Our target is a DUF4361 domain-containing protein from Odoribacter splanchnicus, and the sequence here may be just one domain of it. The site combines a short helical stretch, neighboring strands and nearby loops.

The target sequence is: MDNTGGLVKIYVCPVSNISDSGQIIDQERLIQVNFILDSAKRKCTRKDDKNGEYYDLKIECTVARSDKDNFYTELLLNNFVVITSDSNNITRIDGTRNEPLRYEIESDTGEEFEDLNCVKLKFSRKLRFPSPLISL

We start from this 73-residue minibinder: SDEIEELIAELFPFMSEDQKKRFLSAFEEALRDKSMEGFYDARQEIAQEIKSKEPAFIMVRIAELLSRRIKNQ

This is the structural model for those sequences.
């Protein structure tokens, strides 16, 4: 199932750029995540528990560490949602104003001489509803 | 452990006494429970209260080292 969730684009969108109707207010304020080719994947699993149905969303990707790029640390400063597109151009808004995504950043240690130092970005949330499809 | 203590010393000047208590509580709970989820939540809440890149980066480094320590226990 994870293999069907490969992503070609990830954008970060602060919740202040999401309207009350759940629409993106200003597409130019979307922030593209420049992830390493083929490192981005999305998994959303419908689950049931005592409180009813929820959707367990997980998105992860790997980015090269750079002295010029502390953008990924800045993500901790604000609530945001993530816009994801897969190889079939299916684009979704993952998260809502009331359910912004949890954000985790992990350092990765390269073991090969030519490997870049990398960090892994993880976005997650238990959502009440499946993520809606959108057009950018 | 010396590296984590040094990073905390660099971090705490950016924090109120309440933020320090919440940070340390989350740190100790992560070690006790061998789980990072509560610490990641506290880190993000405190970072949003401070709204400064430097302490946010320091907390990312602390989380990395804490995660490794938990995995090595």
């Amino acid at each position: 199932m994870d293999n069907t969730g490969g992503l070609v684009k990830i954008y970060v969108c602060p919740v202040s750029n999401i309207s009350d109707s759940g629409q993106i207010i200003d597409q130019e304020r979307l922030i593209q995540v420049n992830f390493i080719l083929d490192s981005a994947k999305r998994k959303c699993t419908r689950k049931d528990d005592k409180n009813g149905e929820y959707y367990d969303l997980k998105i992860e990707c790997t980015v090269a560490r750079s002295d010029k790029d502390n953008f990924y640390t800045e993500l901790l400063l604000n609530n945001f949602v993530v816009i994801t597109s897969d190889s079939n151009n299916i684009t979704r808004i993952d998260g809502t104003r009331n359910e912004p995504l949890r954000y985790e950043i992990e350092s990765d240690t390269g073991e090969e001489f030519e490997d870049l130092n990398c960090v892994k970005l993880k976005f997650s949330r238990k959502l009440r509803f499946p993520s809606p499809l959108i057009s950018l | 452990s010396d590296e984590i203590e040094e990073l905390i010393a660099e971090l705490f000047p950016f924090m109120s006494e309440d933020q320090k208590k919440r940070f340390l509580s989350a740190f100790e709970e992560a070690l006790r429970d061998k789980s990072m989820e509560g610490f990641y939540d506290a880190r993000q809440e405190i970072a949003q209260e401070i709204k400064s890149k430097e302490p946010a980066f320091i907390m990312v480094r602390i989380a990395e080292l804490l995660s490794r320590r938990i995995k090595n226990q």

The binder faces the site with its third and fourth helices. Each trial mutates the baseline, meaning the best design so far, and is compared with it. All the structures and binding effects are predictions, not measurements, and they may be mistaken.

## Trial 1: position 53

We begin in helix 4 with Lys53 to Arg, and predicted binding is about the same. The lysine lies against the target's Glu74 and forms a salt bridge with it. Arginine, also long and positive, does the same job, so we keep the starting design.

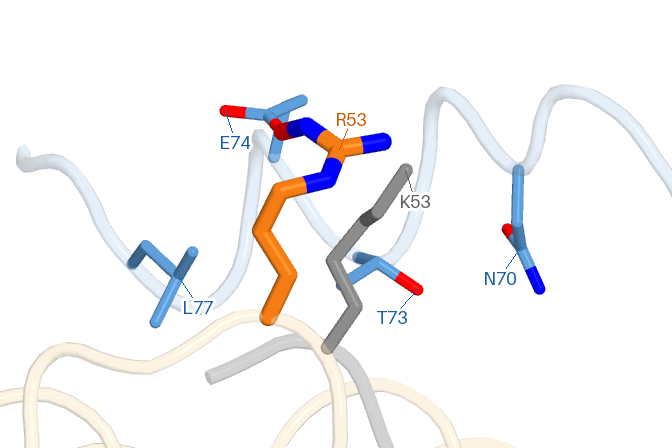
Lys53 to Arg near target Asn70, Thr73, Glu74 and Leu77, with the old side chain gray, the new one orange and target residues blue. Each close-up shows one of several predicted models, with close polar atoms joined by dashes; a bond that most other predictions lack is treated as absent in the text.

## Trial 2: positions 41 and 64

Next come Asp41 to Tyr and Glu64 to Leu, together predicted to bind worse. In helix 3, Asp41 makes a salt bridge with target Arg102; in helix 4, Glu64 hydrogen-bonds to target Ser107. Tyrosine lacks the charge for the former, and leucine's side chain cannot make the latter. The variant has no reliable placement, and we can't divide the blame.

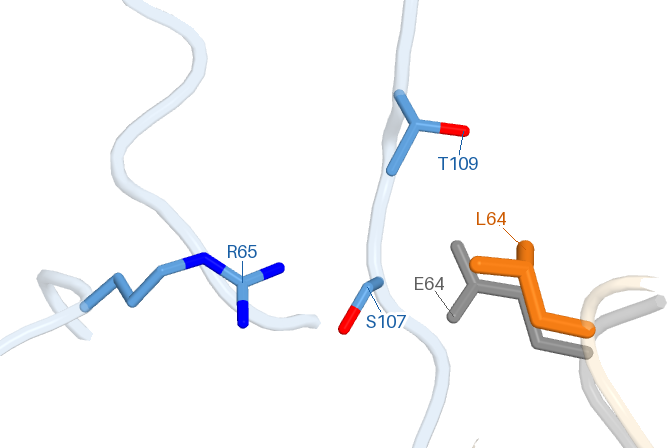
Glu64 to Leu, with target Arg65, Ser107 and Thr109.

## Trial 3: position 47

Ala47 to Gly, in helix 3, is computed to be unfavorable. The alanine's methyl group rests on target Leu76, and without it the binding arrangement becomes uncertain. Glycine probably costs us both a small hydrophobic contact and some helix stability.

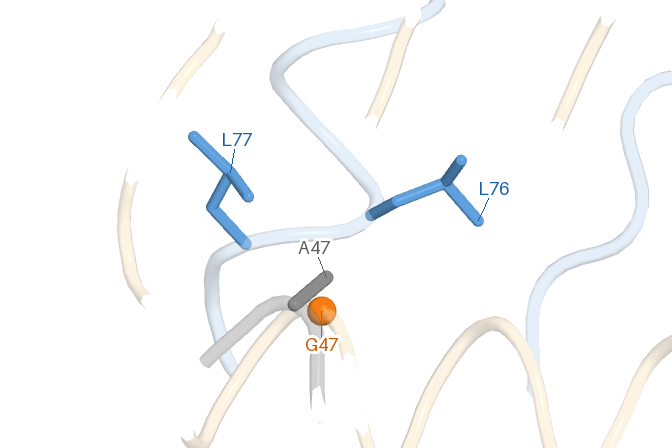
Ala47 to Gly, beside target Leu76 and Leu77.

## Trial 4: position 60

With Val60 to Ala, we expect a weaker binder. Valine reaches from helix 4 to the target's Ile105, one nonpolar side chain against another. The alanine variant doesn't dock convincingly, perhaps because the shorter side chain leaves a gap.

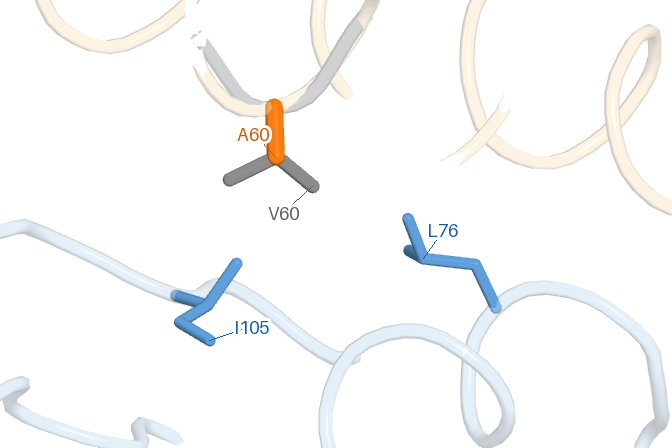
Val60 to Ala, overlaid on the baseline pose, with target Leu76 and Ile105.

## Trial 5: position 53

Now we try Lys53 to Tyr, and the design is predicted to bind worse. The prediction finds no dependable position for it. Arginine preserved the salt bridge to target Glu74 and tyrosine cannot, which suggests that positive charge matters here.

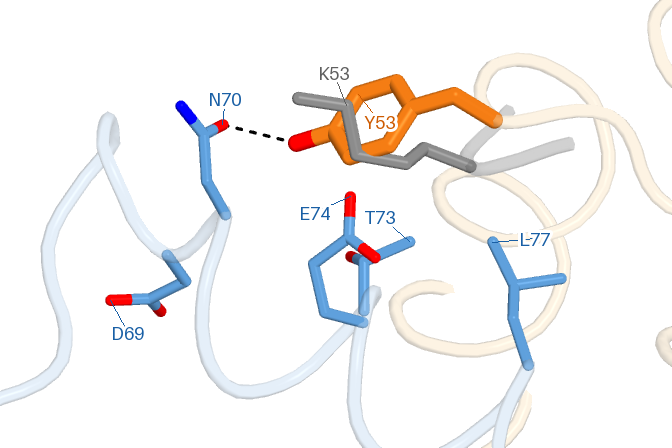
Lys53 to Tyr, among target Asp69, Asn70, Thr73, Glu74 and Leu77.

## Trial 6: position 40

Tyr40 to Arg, in helix 3, is expected to give a weaker binder. The tyrosine ring lies against target Glu104. You might imagine arginine pairing with that acid, but no clear complex emerges. The broad ring may matter more than a possible charge pair, and the target's Arg102 could repel the newcomer.

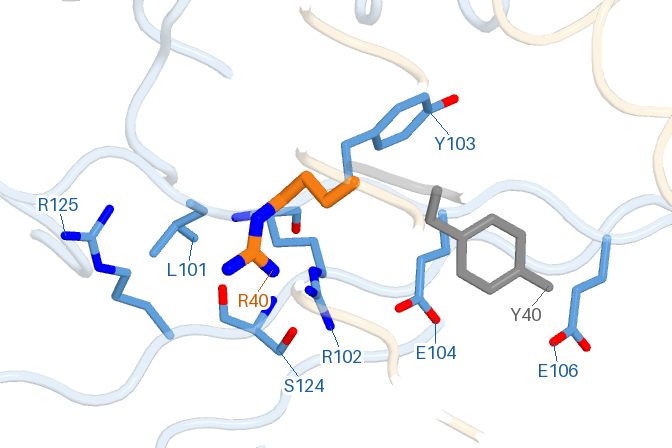
Tyr40 to Arg, superimposed on the baseline pose, with target residues including Arg102, Tyr103 and Glu104.

## Trial 7: positions 37 and 61

Here we combine Glu37 to Lys with Arg61 to Glu, and the pair is computed to be unfavorable. Glu37, in helix 3, has a backbone hydrogen bond with target Arg102, while Arg61, in helix 4, has no consistent partner on the target. The variant's placement is unresolved. Lysine near that arginine could be repulsive, but either charge reversal might be responsible. Our baseline is still the starting design.

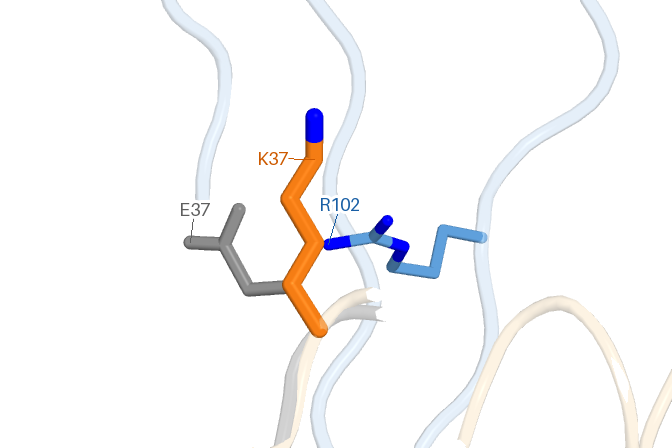
Glu37 to Lys, laid over the baseline pose, next to target Arg102.

## Trial 8: position 43

Arg43 to Ser is predicted to bind far better. Both side chains touch target Leu76 from helix 3, so the main differences lie elsewhere. The binder's Glu37 gains packing and a salt bridge with target Arg102, and its Tyr40 now meets target Tyr103. In exchange, Lys53 stops leaning on target Glu74, and Glu64 lets go of target Ser107.

My reading is that removing a bulky, charged side chain beside a leucine lets helix 3 settle more comfortably. Ser43 goes into the baseline.

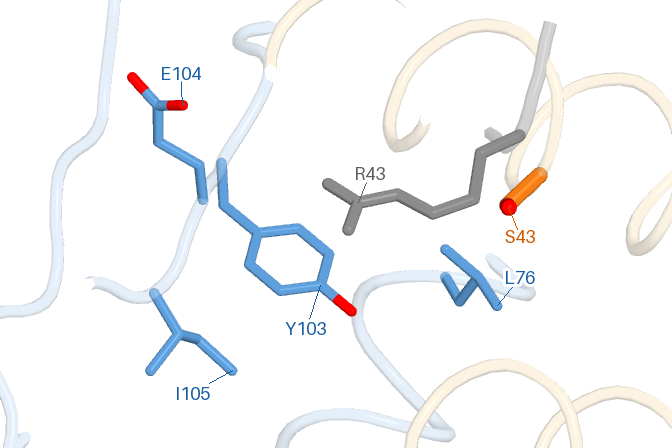
Arg43 to Ser, with target Leu76, Tyr103, Glu104 and Ile105.

## Trial 9: position 47

For Ala47 to Leu, predicted binding is far worse. Alanine sits against target Leu76, so more hydrophobic surface sounds attractive, yet the variant finds no convincing fit. Taken with the glycine result, this suggests a space that suits a methyl group and little more.

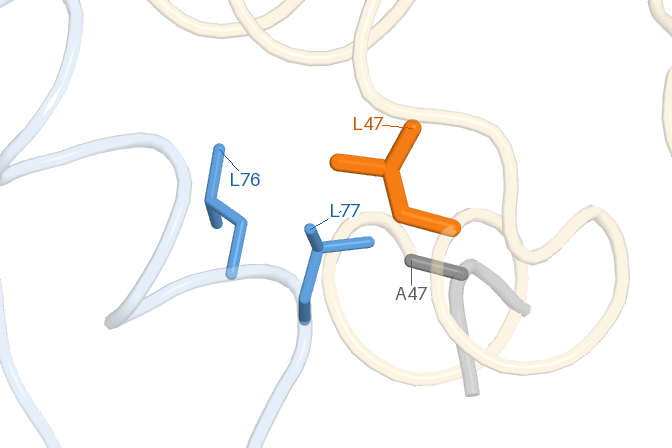
Ala47 to Leu, alongside target Leu76 and Leu77.

## Trial 10: position 53

We revisit Lys53 to Arg, now with Ser43 present, and it is expected to be a stronger binder. In this baseline the lysine rests on target Leu77. Arginine keeps that contact, forms a salt bridge with target Glu74 and hydrogen-bonds to target Asn70, plausibly because its broad guanidinium group can serve several partners.

So a mutation that made no difference earlier can have value once the interface changes. We carry Arg53 forward.

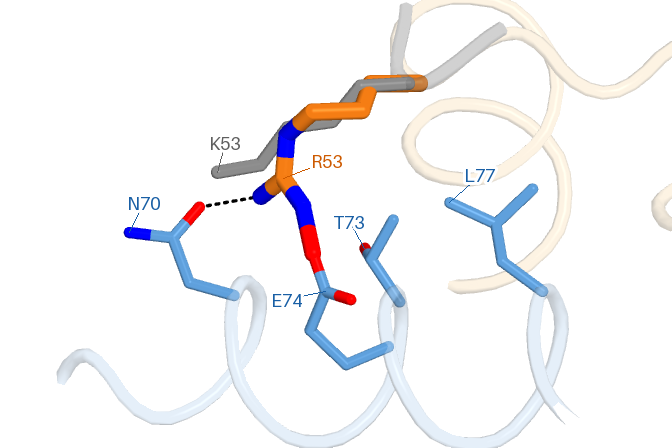
Lys53 to Arg, with target Asn70, Thr73, Glu74 and Leu77.

## Trial 11: position 37

Glu37 to Tyr is computed to be roughly neutral. Tyrosine still lies against target Arg102 but gives up the salt bridge. Meanwhile, the binder's Arg53 picks up contact with target Thr73, and its Tyr40 loses a hydrogen bond to the backbone of target Ile105. These changes may balance out, and we stay with Glu37.

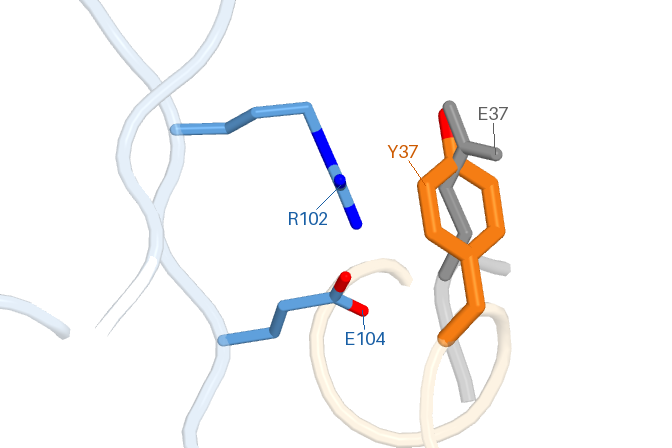
Glu37 to Tyr, near target Arg102 and Glu104.

## Trial 12: position 64

The design with Glu64 to Gln is predicted to bind far worse. By now Glu64 forms a salt bridge with target Arg65, although it also sits near the like-charged target Asp69. Glutamine keeps the size and removes the charge, and the binder no longer has a well-defined position. The attraction apparently outweighs the repulsion.

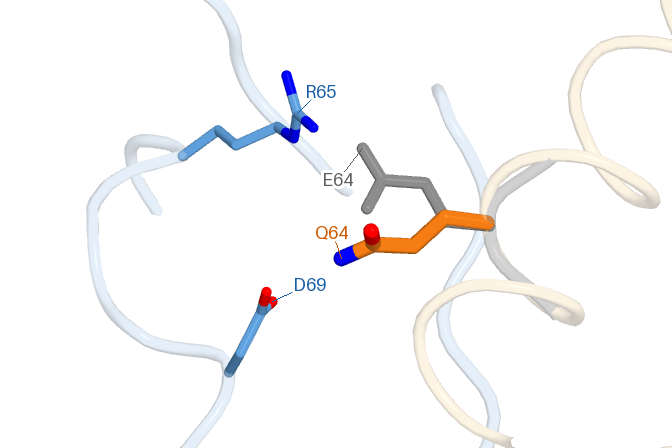
Glu64 to Gln, placed on the baseline pose, with target Arg65 and Asp69.

## Trial 13: positions 57 and 63

Phe57 to Glu and Ala63 to Leu, both in helix 4, are expected to make a much stronger binder. Phe57 was against target Asp69, whereas Glu57 lies on target Thr73. Ala63 had no lasting target contact, whereas Leu63 reaches target Leu76.

Helix 3 adjusts too. Its Tyr40 leaves target Glu104 and the Ile105 backbone for target Leu76 and Arg102, its Gln44 hydrogen-bonds to target Asn79, and its Glu37 loses the salt bridge. Fuller burial of Leu76 and removal of a ring from beside an acid could both help, but this trial can't separate them. Both mutations join the baseline.

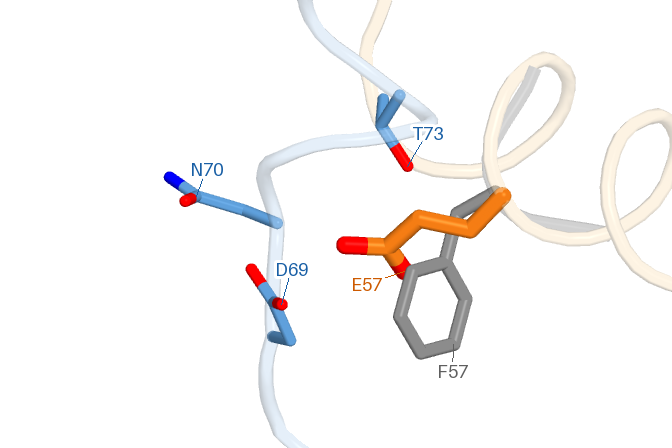
Phe57 to Glu, with target Asp69, Asn70 and Thr73.

## Trial 14: position 43

Ser43 to Arg restores the original residue, and is computed to be strongly unfavorable. Serine only grazes target Leu76. Arginine hydrogen-bonds to target Tyr103, but the binder shifts: its Tyr40 comes off target Leu76 and Tyr103, and its Gln44 comes off Leu76 too. New contacts with target Arg102 and Asn78 evidently don't compensate. Serine's value may lie in leaving room for its neighbors, so it stays.

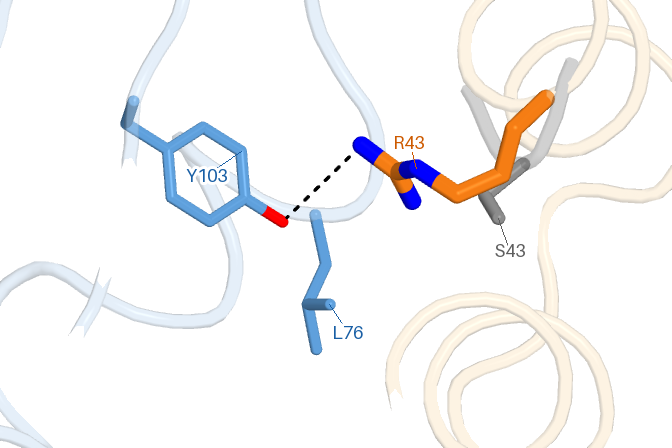
Ser43 to Arg, beside target Leu76 and Tyr103.

## Trial 15: position 43

With Ser43 to Asp, the design is predicted to bind much worse. Aspartate is fairly short, yet in place of serine's light touch on target Leu76 we get no trustworthy complex. Burying a charge beside that leucine is probably costly, which would fit the arginine results as well.

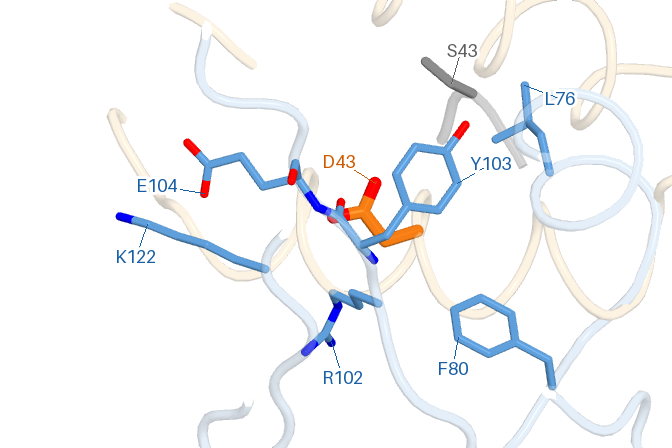
Ser43 to Asp, overlaid on the baseline pose, with target residues including Leu76, Phe80, Tyr103 and Glu104.

## Trial 16: positions 61 and 68

Arg61 to His and Arg68 to Gly, along helix 4, leave predicted binding essentially unchanged. Arg61 sits near the like-charged target Arg65, and Arg68 just brushes target Ser107. Neither replacement holds a target contact, though the binder's Lys71 gains a salt bridge with target Asp108. Both positions look peripheral, and the baseline keeps its arginines.

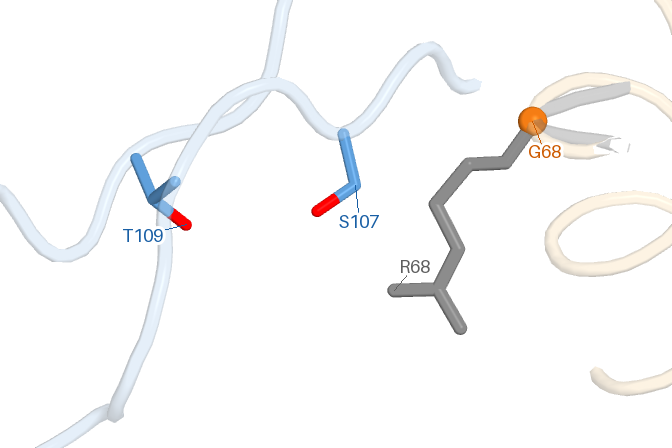
Arg68 to Gly, near target Ser107 and Thr109.

## Trial 17: position 57

Glu57 to Tyr is expected to produce a far weaker binder. The side chain moves from target Thr73 to target Asp69, where phenylalanine used to sit. The older arrangement returns with it: the binder's Tyr40 swings from target Leu76 and Arg102 back to Glu104 and the Ile105 backbone, Gln44 loses its bond to target Asn79, and Glu37 regains its salt bridge.

Leu63 is still present, so it cannot hold the newer arrangement by itself. An aromatic ring at 57 seems to favor the poorer fit, and we keep glutamate.

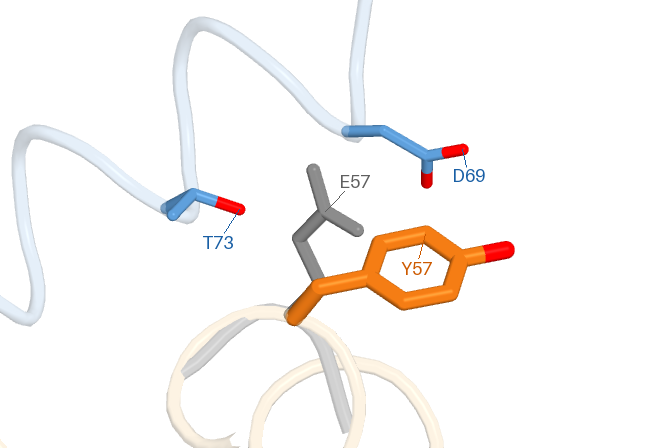
Glu57 to Tyr, with target Asp69 and Thr73.

## Trial 18: position 47

Ala47 to Glu is computed to be highly unfavorable. It swaps the methyl group on target Leu76 for a longer, charged side chain, and the binder's placement becomes doubtful. Crowding and charge burial are both plausible causes. Alanine remains, having fared better than glycine, leucine and glutamate.

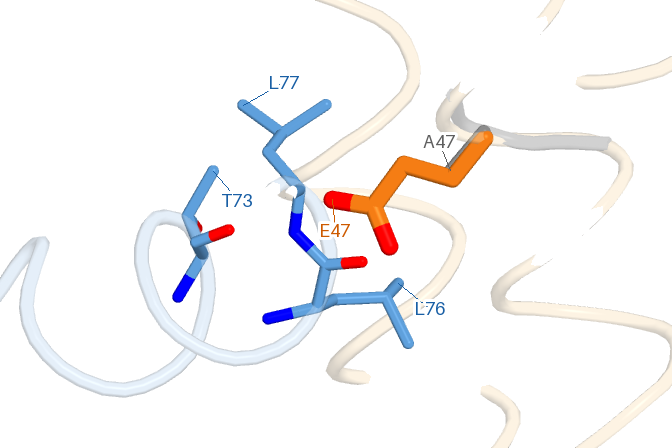
Ala47 to Glu, superimposed on the baseline pose, with target Thr73, Leu76 and Leu77.

## The design and its target

The best design carries Arg43 to Ser, Lys53 to Arg, Phe57 to Glu and Ala63 to Leu. It is predicted to bind far better than the starting design, with a confidently modelled interface.

Its sequence is: SDEIEELIAELFPFMSEDQKKRFLSAFEEALRDKSMEGFYDASQEIAQEIKSREPAEIMVRILELLSRRIKNQ

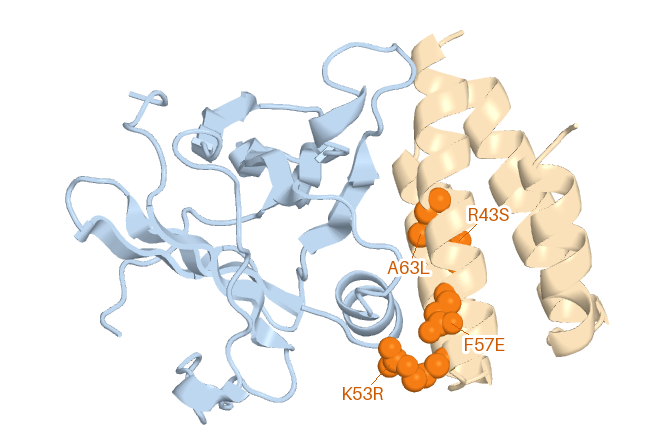
The whole final complex, with the target pale blue, the binder pale orange and side chains that differ from the start as orange spheres.

So what does this target want? The predictions favor a close fit around its Leu76, supplied by the binder's Tyr40, Gln44, Ala47, Met59, Val60 and Leu63. They favor an aromatic ring at 40, alanine at 47, valine's nonpolar bulk at 60 and a small, uncharged residue at 43. The binder's Gln44 and Gln48, neither tested by mutation, add hydrogen bonds to the target's backbone and its Asn79.

Around that center, the modelled interface pairs opposite charges: binder Arg53 with target Glu74, binder Glu64 with target Arg65, and, on less direct evidence, binder Asp41 with target Arg102 and binder Lys71 with target Glu106. Glutamate is favored at 57, against target Thr73, while positions 37, 61 and 68 tolerate some change.

The predictions argue against charge at 43, against growing or shrinking 47, against aromatic rings at 53 or 57, and against neutralizing 64. Above all, they favor side chains that let both helices close around the target's Leu76.